Editing a minibinder against a GAF domain-containing protein

The target is a GAF domain-containing protein from Burkholderiales: MTEPTFLIELQHALKEGGLMGGLTWLNRRVPHRYTVVYRFDGEAFYTIALVDKLGEPMPDLFVRVPFEDSFCQFSIGIGQFKTADSVKDQRLDGHLHQATVQSYVGLPLTRPLVGLYGTFCHLDLVPQVISDTEFAFLQQAAPLVAEHLPATTAKA

The starting minibinder is: SERIREIFRRYERILARHFRNSALFVRVMFKFYERLFESFLNQGMSPREAVRELRRMIEQFIARNNDPDLARRLREFLDELEEEAQ

A model of the two together, with the target as the first chain:
């Protein structure tokens, strides 16, 4: 199976089901329980869309995450970020959520002419691994996800 | 030091003005970079060592971003930090 075929499938999922359709399709490709799109408002990350493999109510932990407490700060500042076992990752020592969000994969979501919107993430409350091939695919998927983000003026 | 903090603030402003469509992204990046730099100092690194580590991370960002104008400005920032940290 080739990456171009998967991108076509993602485009179809986004077209048919919008942002949630695309996130559901992406979440099925990884063991991580959650797939989340966050919007960044300059101070904190707010959940815009969340897929939970278990279909349970969103934990309070995911609703609003201040910049300094979020692993998303690394996704933005480095351009990508992943940790398979946050408890063992010294880069995350001292972060409020290190013991709770135990695996994370994140990428910034930017729009041409608009700039930084927020982040796309896979994450779990237990350790999880993303393959290098899937992470490379996710880099190609992020711009397609970004095309289906709600308008930034929606907060008004 | 205060001179190093001024370099962070100056380049944040310069890049935010030059990349108006990405001004929020630039401000968030520099907030993160300043916190990393301070974290490196708190871990016991010298300013020179901290700048070296910051350069390593920013070069990773540059490699993934594919924006030559932003890359040039970030490298100017790092060069000025390095000179002040000597």
């Amino acid at each position: 199976m080739t990456e171009p075929t998967f991108l076509i499938e993602l485009q179809h999922a986004l077209k048919e089901g919008g942002l949630m359709g695309g996130l559901t399709w992406l979440n099925r490709r990884v063991p991580h329980r959650y797939t989340v799109v966050y919007r960044f408002d300059g101070e904190a990350f707010y959940t815009i869309a969340l897929v939970d493999k278990l279909g349970e109510p969103m934990p309070d932990l995911f609703v609003r995450v201040p910049f300094e407490d979020s692993f998303c700060q690394f996704s933005i500042g480095i351009g990508q970020f992943k940790t398979a076992d946050s408890v063992k990752d010294q880069r995350l020592d001292g972060h409020l959520h290190q013991a709770t969000v135990q695996s994370y994969v994140g990428l910034p979501l930017t729009r041409p002419l608009v700039g930084l919107y927020g982040t796309f993430c896979h994450l779990d409350l237990v350790p999880q691994v993303i393959s290098d091939t899937e992470f490379a695919f996710l880099q190609q998927a992020a711009p397609l996800v970004a095309e289906h983000l709600p308008a930034t003026t929606a907060k008004a | 030091s205060e001179r190093i903090r001024e370099i962070f603030r100056r380049y944040e402003r310069i890049l935010a003005r030059h990349f108006r469509n990405s001004a929020l992204f630039v401000r968030v990046m520099f907030k993160f970079y300043e916190r990393l730099f301070e974290s490196f100092l708190n871990q016991g690194m010298s300013p020179r060592e901290a700048v070296r580590e910051l350069r390593r991370m920013i070069e990773q960002f540059i490699a993934r971003n594919n924006d030559p104008d932003l890359a040039r400005r970030l490298r100017e920032f790092l060069d000025e930090l390095e000179e002040e940290a000597q």

All structures and binding effects here are predictions from modelled interfaces, not measurements.

Would p.Met29Ala, p.Arg64Asn and p.Glu82Val together be a step backward for this binder? No, they are a large predicted step forward. In the binder's third helix, Arg64 hydrogen-bonds to target Gln80, whereas the shorter Asn64 bonds to the backbone of Ile78 and rests against Gly79 and Gln80. Binder Phe61 also gains a backbone hydrogen bond to target Ile78. Ala29 only grazes the target, and position 82 makes no lasting contact. A closer fit around target Ile78 may explain the gain, though no single edit can take the credit. This variant becomes the parent sequence, the basis for further edits.

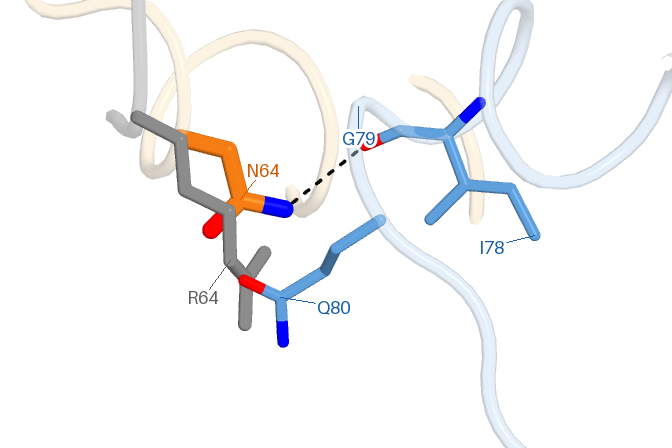
The p.Arg64Asn edit beside target Ile78, Gly79 and Gln80, with the old side chain gray, the new one orange and the target blue. These views use one predicted model apiece and draw its polar contacts as dashes; the text counts only contacts that most of the models share.

True or false: combining p.Lys31Arg, p.Arg35Pro and p.Asn64Gln strengthens binding. False; predicted binding gets much weaker, and the parent sequence stays. Arg31 adds bonds to target Gly42 and Glu68, but Pro35 loses the contact with Glu68, and Gln64 trades the Ile78 backbone bond for one to Gln80. Proline lacks the backbone hydrogen that a helix needs, so it may also distort the binder's second helix.

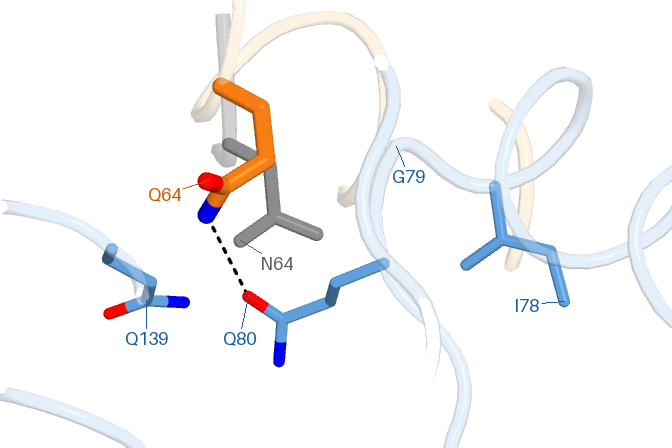
The p.Asn64Gln edit with target Ile78, Gly79, Gln80 and Gln139.

Would you expect p.Val28Gly to help this binder engage the target? Yes, it is predicted to help greatly. Val28, in the second helix, presses against target Phe40, Phe67, Ile76 and Leu116, while glycine merely brushes the first three. Binder Lys31 gains a salt bridge to target Glu43. Giving up hydrophobic contact is usually costly, so one inference is that valine crowds this spot and its removal lets the helix settle. Gly28 joins the parent sequence.

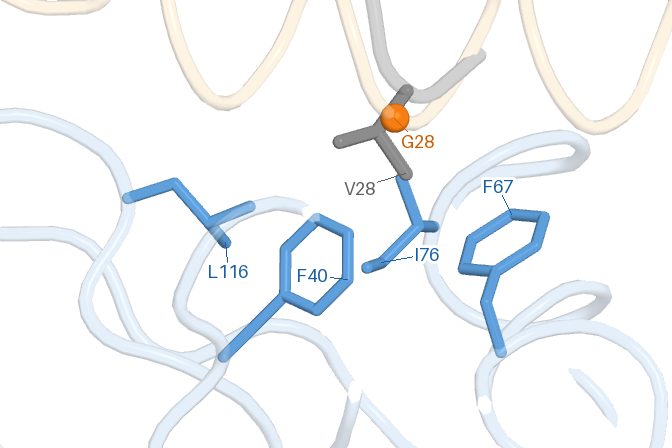
The p.Val28Gly edit among target Phe40, Phe67, Ile76 and Leu116.

Would p.Phe25Tyr, p.Arg35Gln and p.Asn65Glu set the binder back? Yes, predicted binding worsens sharply, and the edits are dropped. The variant has no reliable placement on the target, so its contacts are unknown. In the parent sequence, Phe25 lies against target Ile76, Pro108, Thr110 and Leu116, Arg35 against Phe67 and Glu68, and Asn65 lightly against Gly79. A hydroxyl in a largely hydrophobic patch could be costly, as could losing the arginine, but these effects cannot be separated.

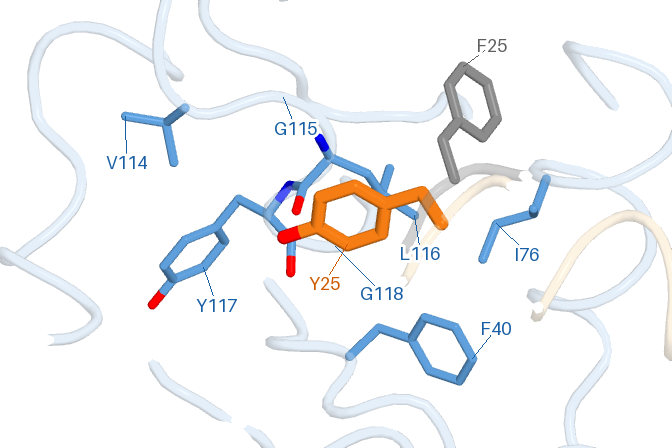
The p.Phe25Tyr edit, overlaid on the parent sequence's pose, with target Phe40, Ile76 and Val114 through Gly118.

True or false: p.Arg35Tyr tightens the interaction. False; modelled binding is far weaker, so Arg35 stays. Tyrosine leaves target Phe67 and Glu68 for His95. Binder Arg27 picks up a salt bridge to target Glu43, but binder Phe61 loses its backbone bond to target Ile78. Arginine's long, positively charged side chain probably suits an aromatic ring next to an acid, consistent with the poor predictions for the variants carrying proline or glutamine here.

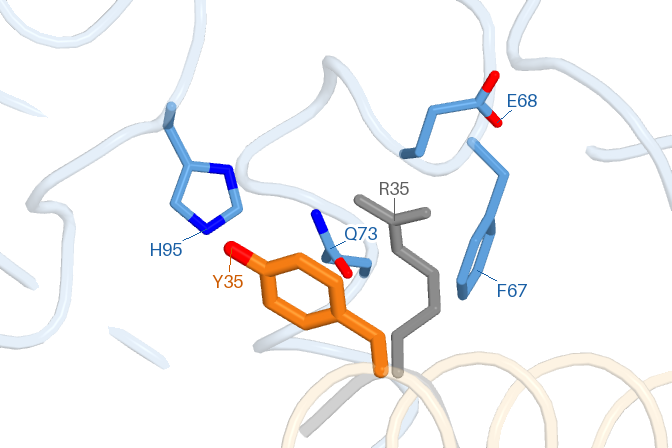
The p.Arg35Tyr edit near target Phe67, Glu68, Gln73 and His95.

Should p.Phe25Leu help the binder engage? Yes, the prediction is plainly better. Of the target residues that Phe25 touches, leucine keeps only Leu116, letting go of Ile76, Pro108 and Thr110. Those losses do not explain a gain, but a smaller hydrophobic side chain may fit more comfortably, which would also agree with the poor showing of the Tyr25 variant. Leu25 is carried forward.

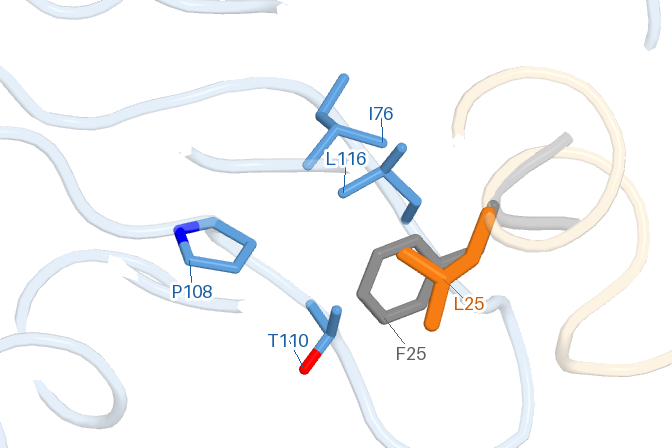
The p.Phe25Leu edit with target Ile76, Pro108, Thr110 and Leu116.

Would p.Phe61Tyr be a step backward? Yes, predicted binding worsens, and Phe61 is retained. Both rings sit against target Gly77 and Ile78, and tyrosine also reaches Gly79. However, the backbone hydrogen bond to Ile78 disappears, as does binder Asn64's contact with Gly79. The added hydroxyl may nudge the third helix out of position, a cost that new bonds to target Glu43 and Leu113 apparently do not offset.

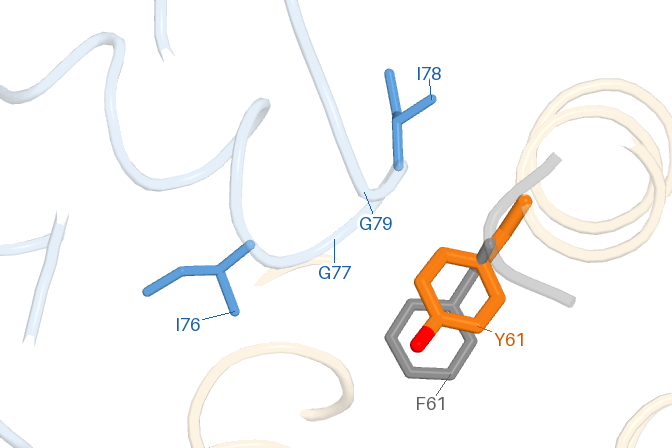
The p.Phe61Tyr edit alongside target Ile76, Gly77, Ile78 and Gly79.

True or false: p.Glu59Leu strengthens binding. False; predicted binding is essentially unchanged. Position 59 is in the third helix, but neither side chain makes lasting contact with the target, so the added hydrophobic surface has no partner there. The parent sequence keeps Glu59.

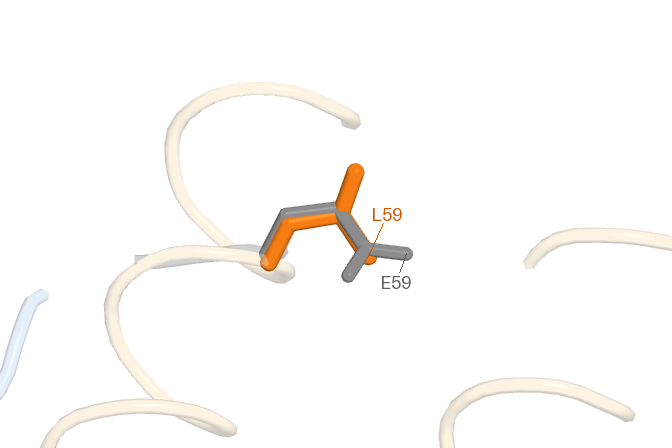
The p.Glu59Leu edit, with no target residue near enough to draw.

Would you expect p.Lys31Arg, p.Ser39Lys and p.Ser46Thr to improve engagement? No, it seems unaffected in the prediction, and none is kept. Arg31 preserves lysine's contacts with target Glu43 and Phe67, adding a salt bridge to Glu68 and a hydrogen bond to the Gly42 backbone. Lys39 newly reaches the backbone of target Arg91 and Asp93, while loop position 46 stays out of contact. Such polar bonds may barely repay the cost of displacing water and immobilizing long side chains.

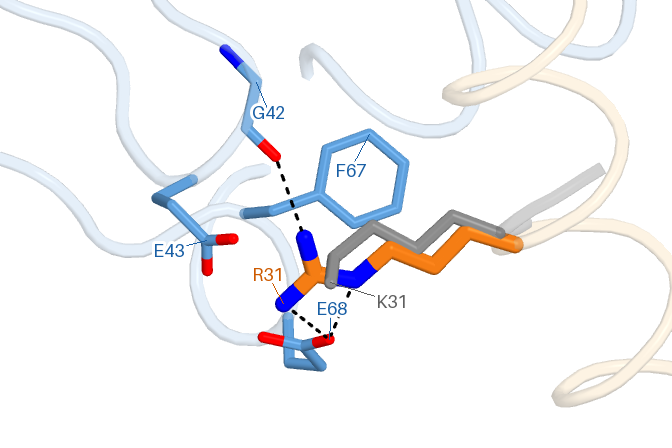
The p.Lys31Arg edit with target Gly42, Glu43, Phe67 and Glu68.

Would p.Arg20Pro, p.Tyr33Trp and p.Phe61Lys move the design backward? Yes, a long way by prediction, so the parent sequence stands. Tyr33 hydrogen-bonds to the backbone of target Gly77, whereas tryptophan has no hydroxyl and only skims that residue. Lys61 gives up phenylalanine's packing and backbone bond at target Ile78, and binder Gln60 and Asn64 lose their hold on Ile78 too. Loop position 20 has no persistent contact either way. The loosened grip on target Gly77 and Ile78 is a likely cause, though the blame cannot be assigned to one edit.

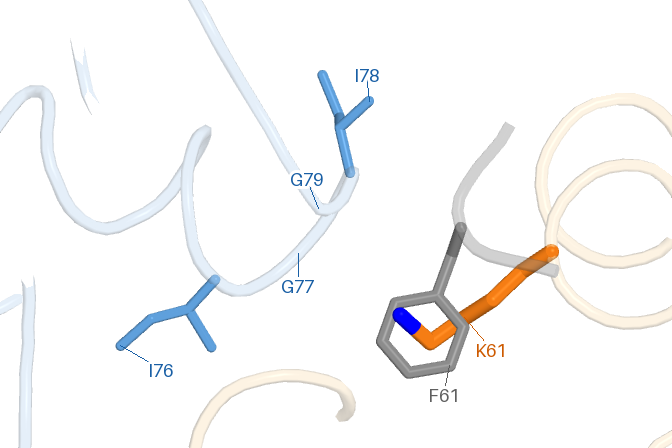
The p.Phe61Lys edit beside target Ile76, Gly77, Ile78 and Gly79.

True or false: p.Phe8Ile, p.Gln43Lys and p.Met57Ile together strengthen binding. True, predicted binding improves, and all three enter the parent sequence. Ile57 rests on target Ile78 just as methionine does, Lys43 newly brushes target Gln90, and position 8, in the first helix, stays clear of the target. These small contact changes leave the gain unexplained.

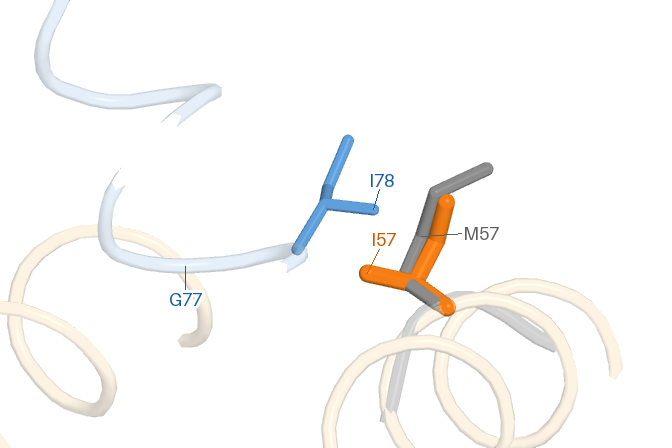
The p.Met57Ile edit next to target Gly77 and Ile78.

Is p.Asn21Arg likely to help engagement? No, the prediction hardly moves, and Asn21 stays. This binder loop position leans on target Leu113 with either side chain. Arginine's extra length and charge appear to find no new partner.

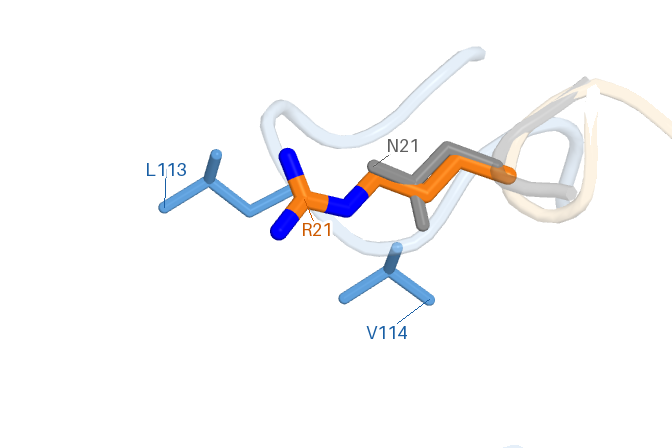
The p.Asn21Arg edit near target Leu113 and Val114.

Would p.Leu24Trp be a step backward? Yes, modelled binding worsens, so Leu24 remains. Leucine nestles against target Phe40 and Leu116, while tryptophan lies against Asp41 and Gly42 instead, and binder Lys31 loses its salt bridge to target Glu43. The large ring seems not to fit the hydrophobic patch and ends up on a more polar loop.

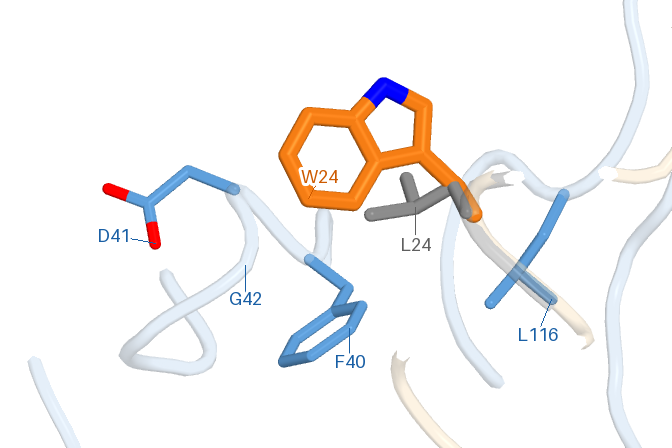
The p.Leu24Trp edit with target Phe40, Asp41, Gly42 and Leu116.

True or false: p.Arg27Asn strengthens binding. False; computed binding stays about the same, and the edit is not adopted. Although Arg27 reaches target Glu43 in some earlier variants, neither it nor asparagine holds a steady contact here, so there is probably little to lose or gain.

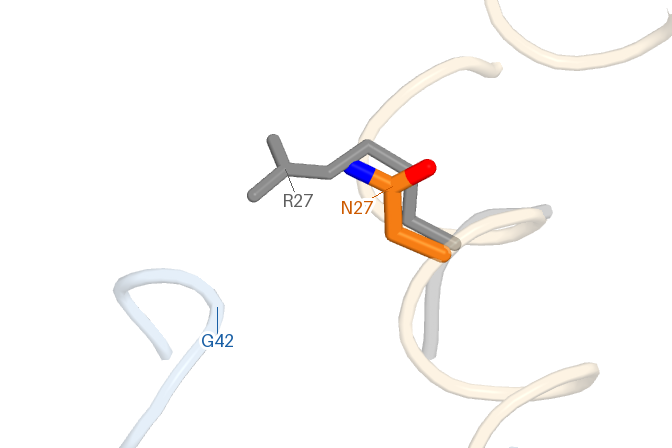
The p.Arg27Asn edit near target Gly42.

Would you expect p.Asn21Asp, p.Phe32Arg and p.Gln60Trp to help the binder engage? No, they are predicted to hinder it severely, and are discarded. No dependable bound arrangement emerges, so only the old contacts are known. Asn21 touches target Leu113, Gln60 touches Ile78, and Phe32 sits among Phe67, Gln73, Phe74, Gly77 and Ile78. Putting a charge into that mostly hydrophobic pocket is a plausible cause, but the other edits may contribute.

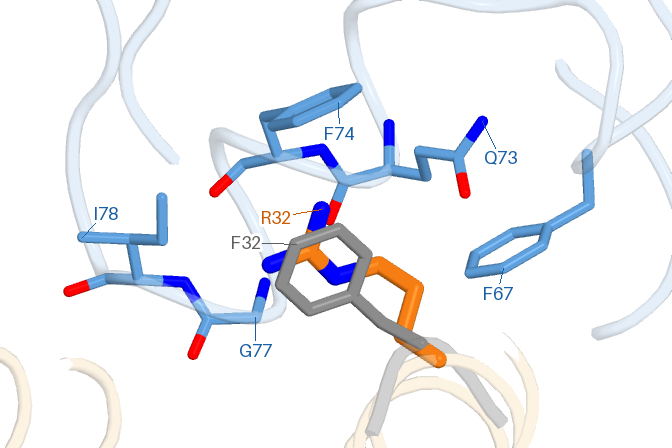
The p.Phe32Arg edit, overlaid on the parent sequence's pose, with target Phe67, Gln73, Phe74, Gly77 and Ile78.

The best design overall carries p.Phe8Ile, p.Phe25Leu, p.Val28Gly, p.Met29Ala, p.Gln43Lys, p.Met57Ile, p.Arg64Asn and p.Glu82Val. It is predicted to bind far better than the starting design, with a confidently modelled interface.

Its sequence is: SERIREIIRRYERILARHFRNSALLVRGAFKFYERLFESFLNKGMSPREAVRELRRIIEQFIANNNDPDLARRLREFLDELVEEAQ

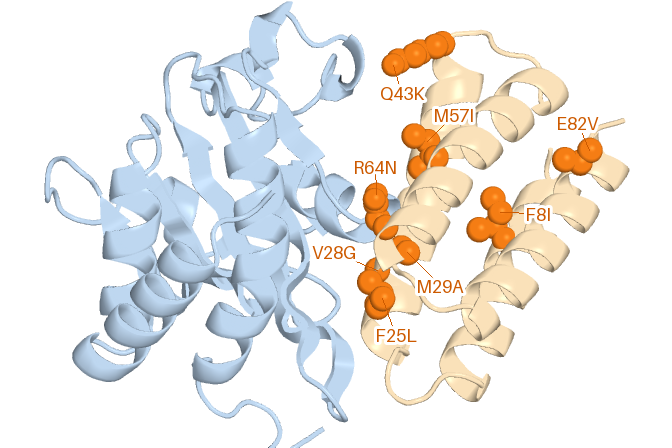
The whole final complex, with the target pale blue, the binder pale orange and side chains that differ from the start as orange spheres.

The predictions favor a binder whose second helix brings modestly sized side chains to the target's hydrophobic face: leucines at 24 and 25 against target Leu116, with Leu24 also meeting Phe40, and glycine rather than valine at 28. Further along, they favor Arg35 against target Phe67 and Glu68, and the best design keeps a positive charge at 31 for target Glu43 and Phe32 in the pocket by target Phe67 and Phe74. Around target Gly77 through Gln80, the favored arrangement combines hydrophobic packing from binder Ile57 and Phe61 with hydrogen bonds to the target backbone from Tyr33, Phe61 and Asn64.

The predictions discourage extra bulk at binder positions 24, 25 and 28, replacing Arg35, and adding a hydroxyl at 61. Charges at 32 or 61 also look risky, though they appear only alongside other edits. Extra polar bonds at the rim bring little predicted benefit; this target appears to reward a comfortable fit more than a greater number of contacts.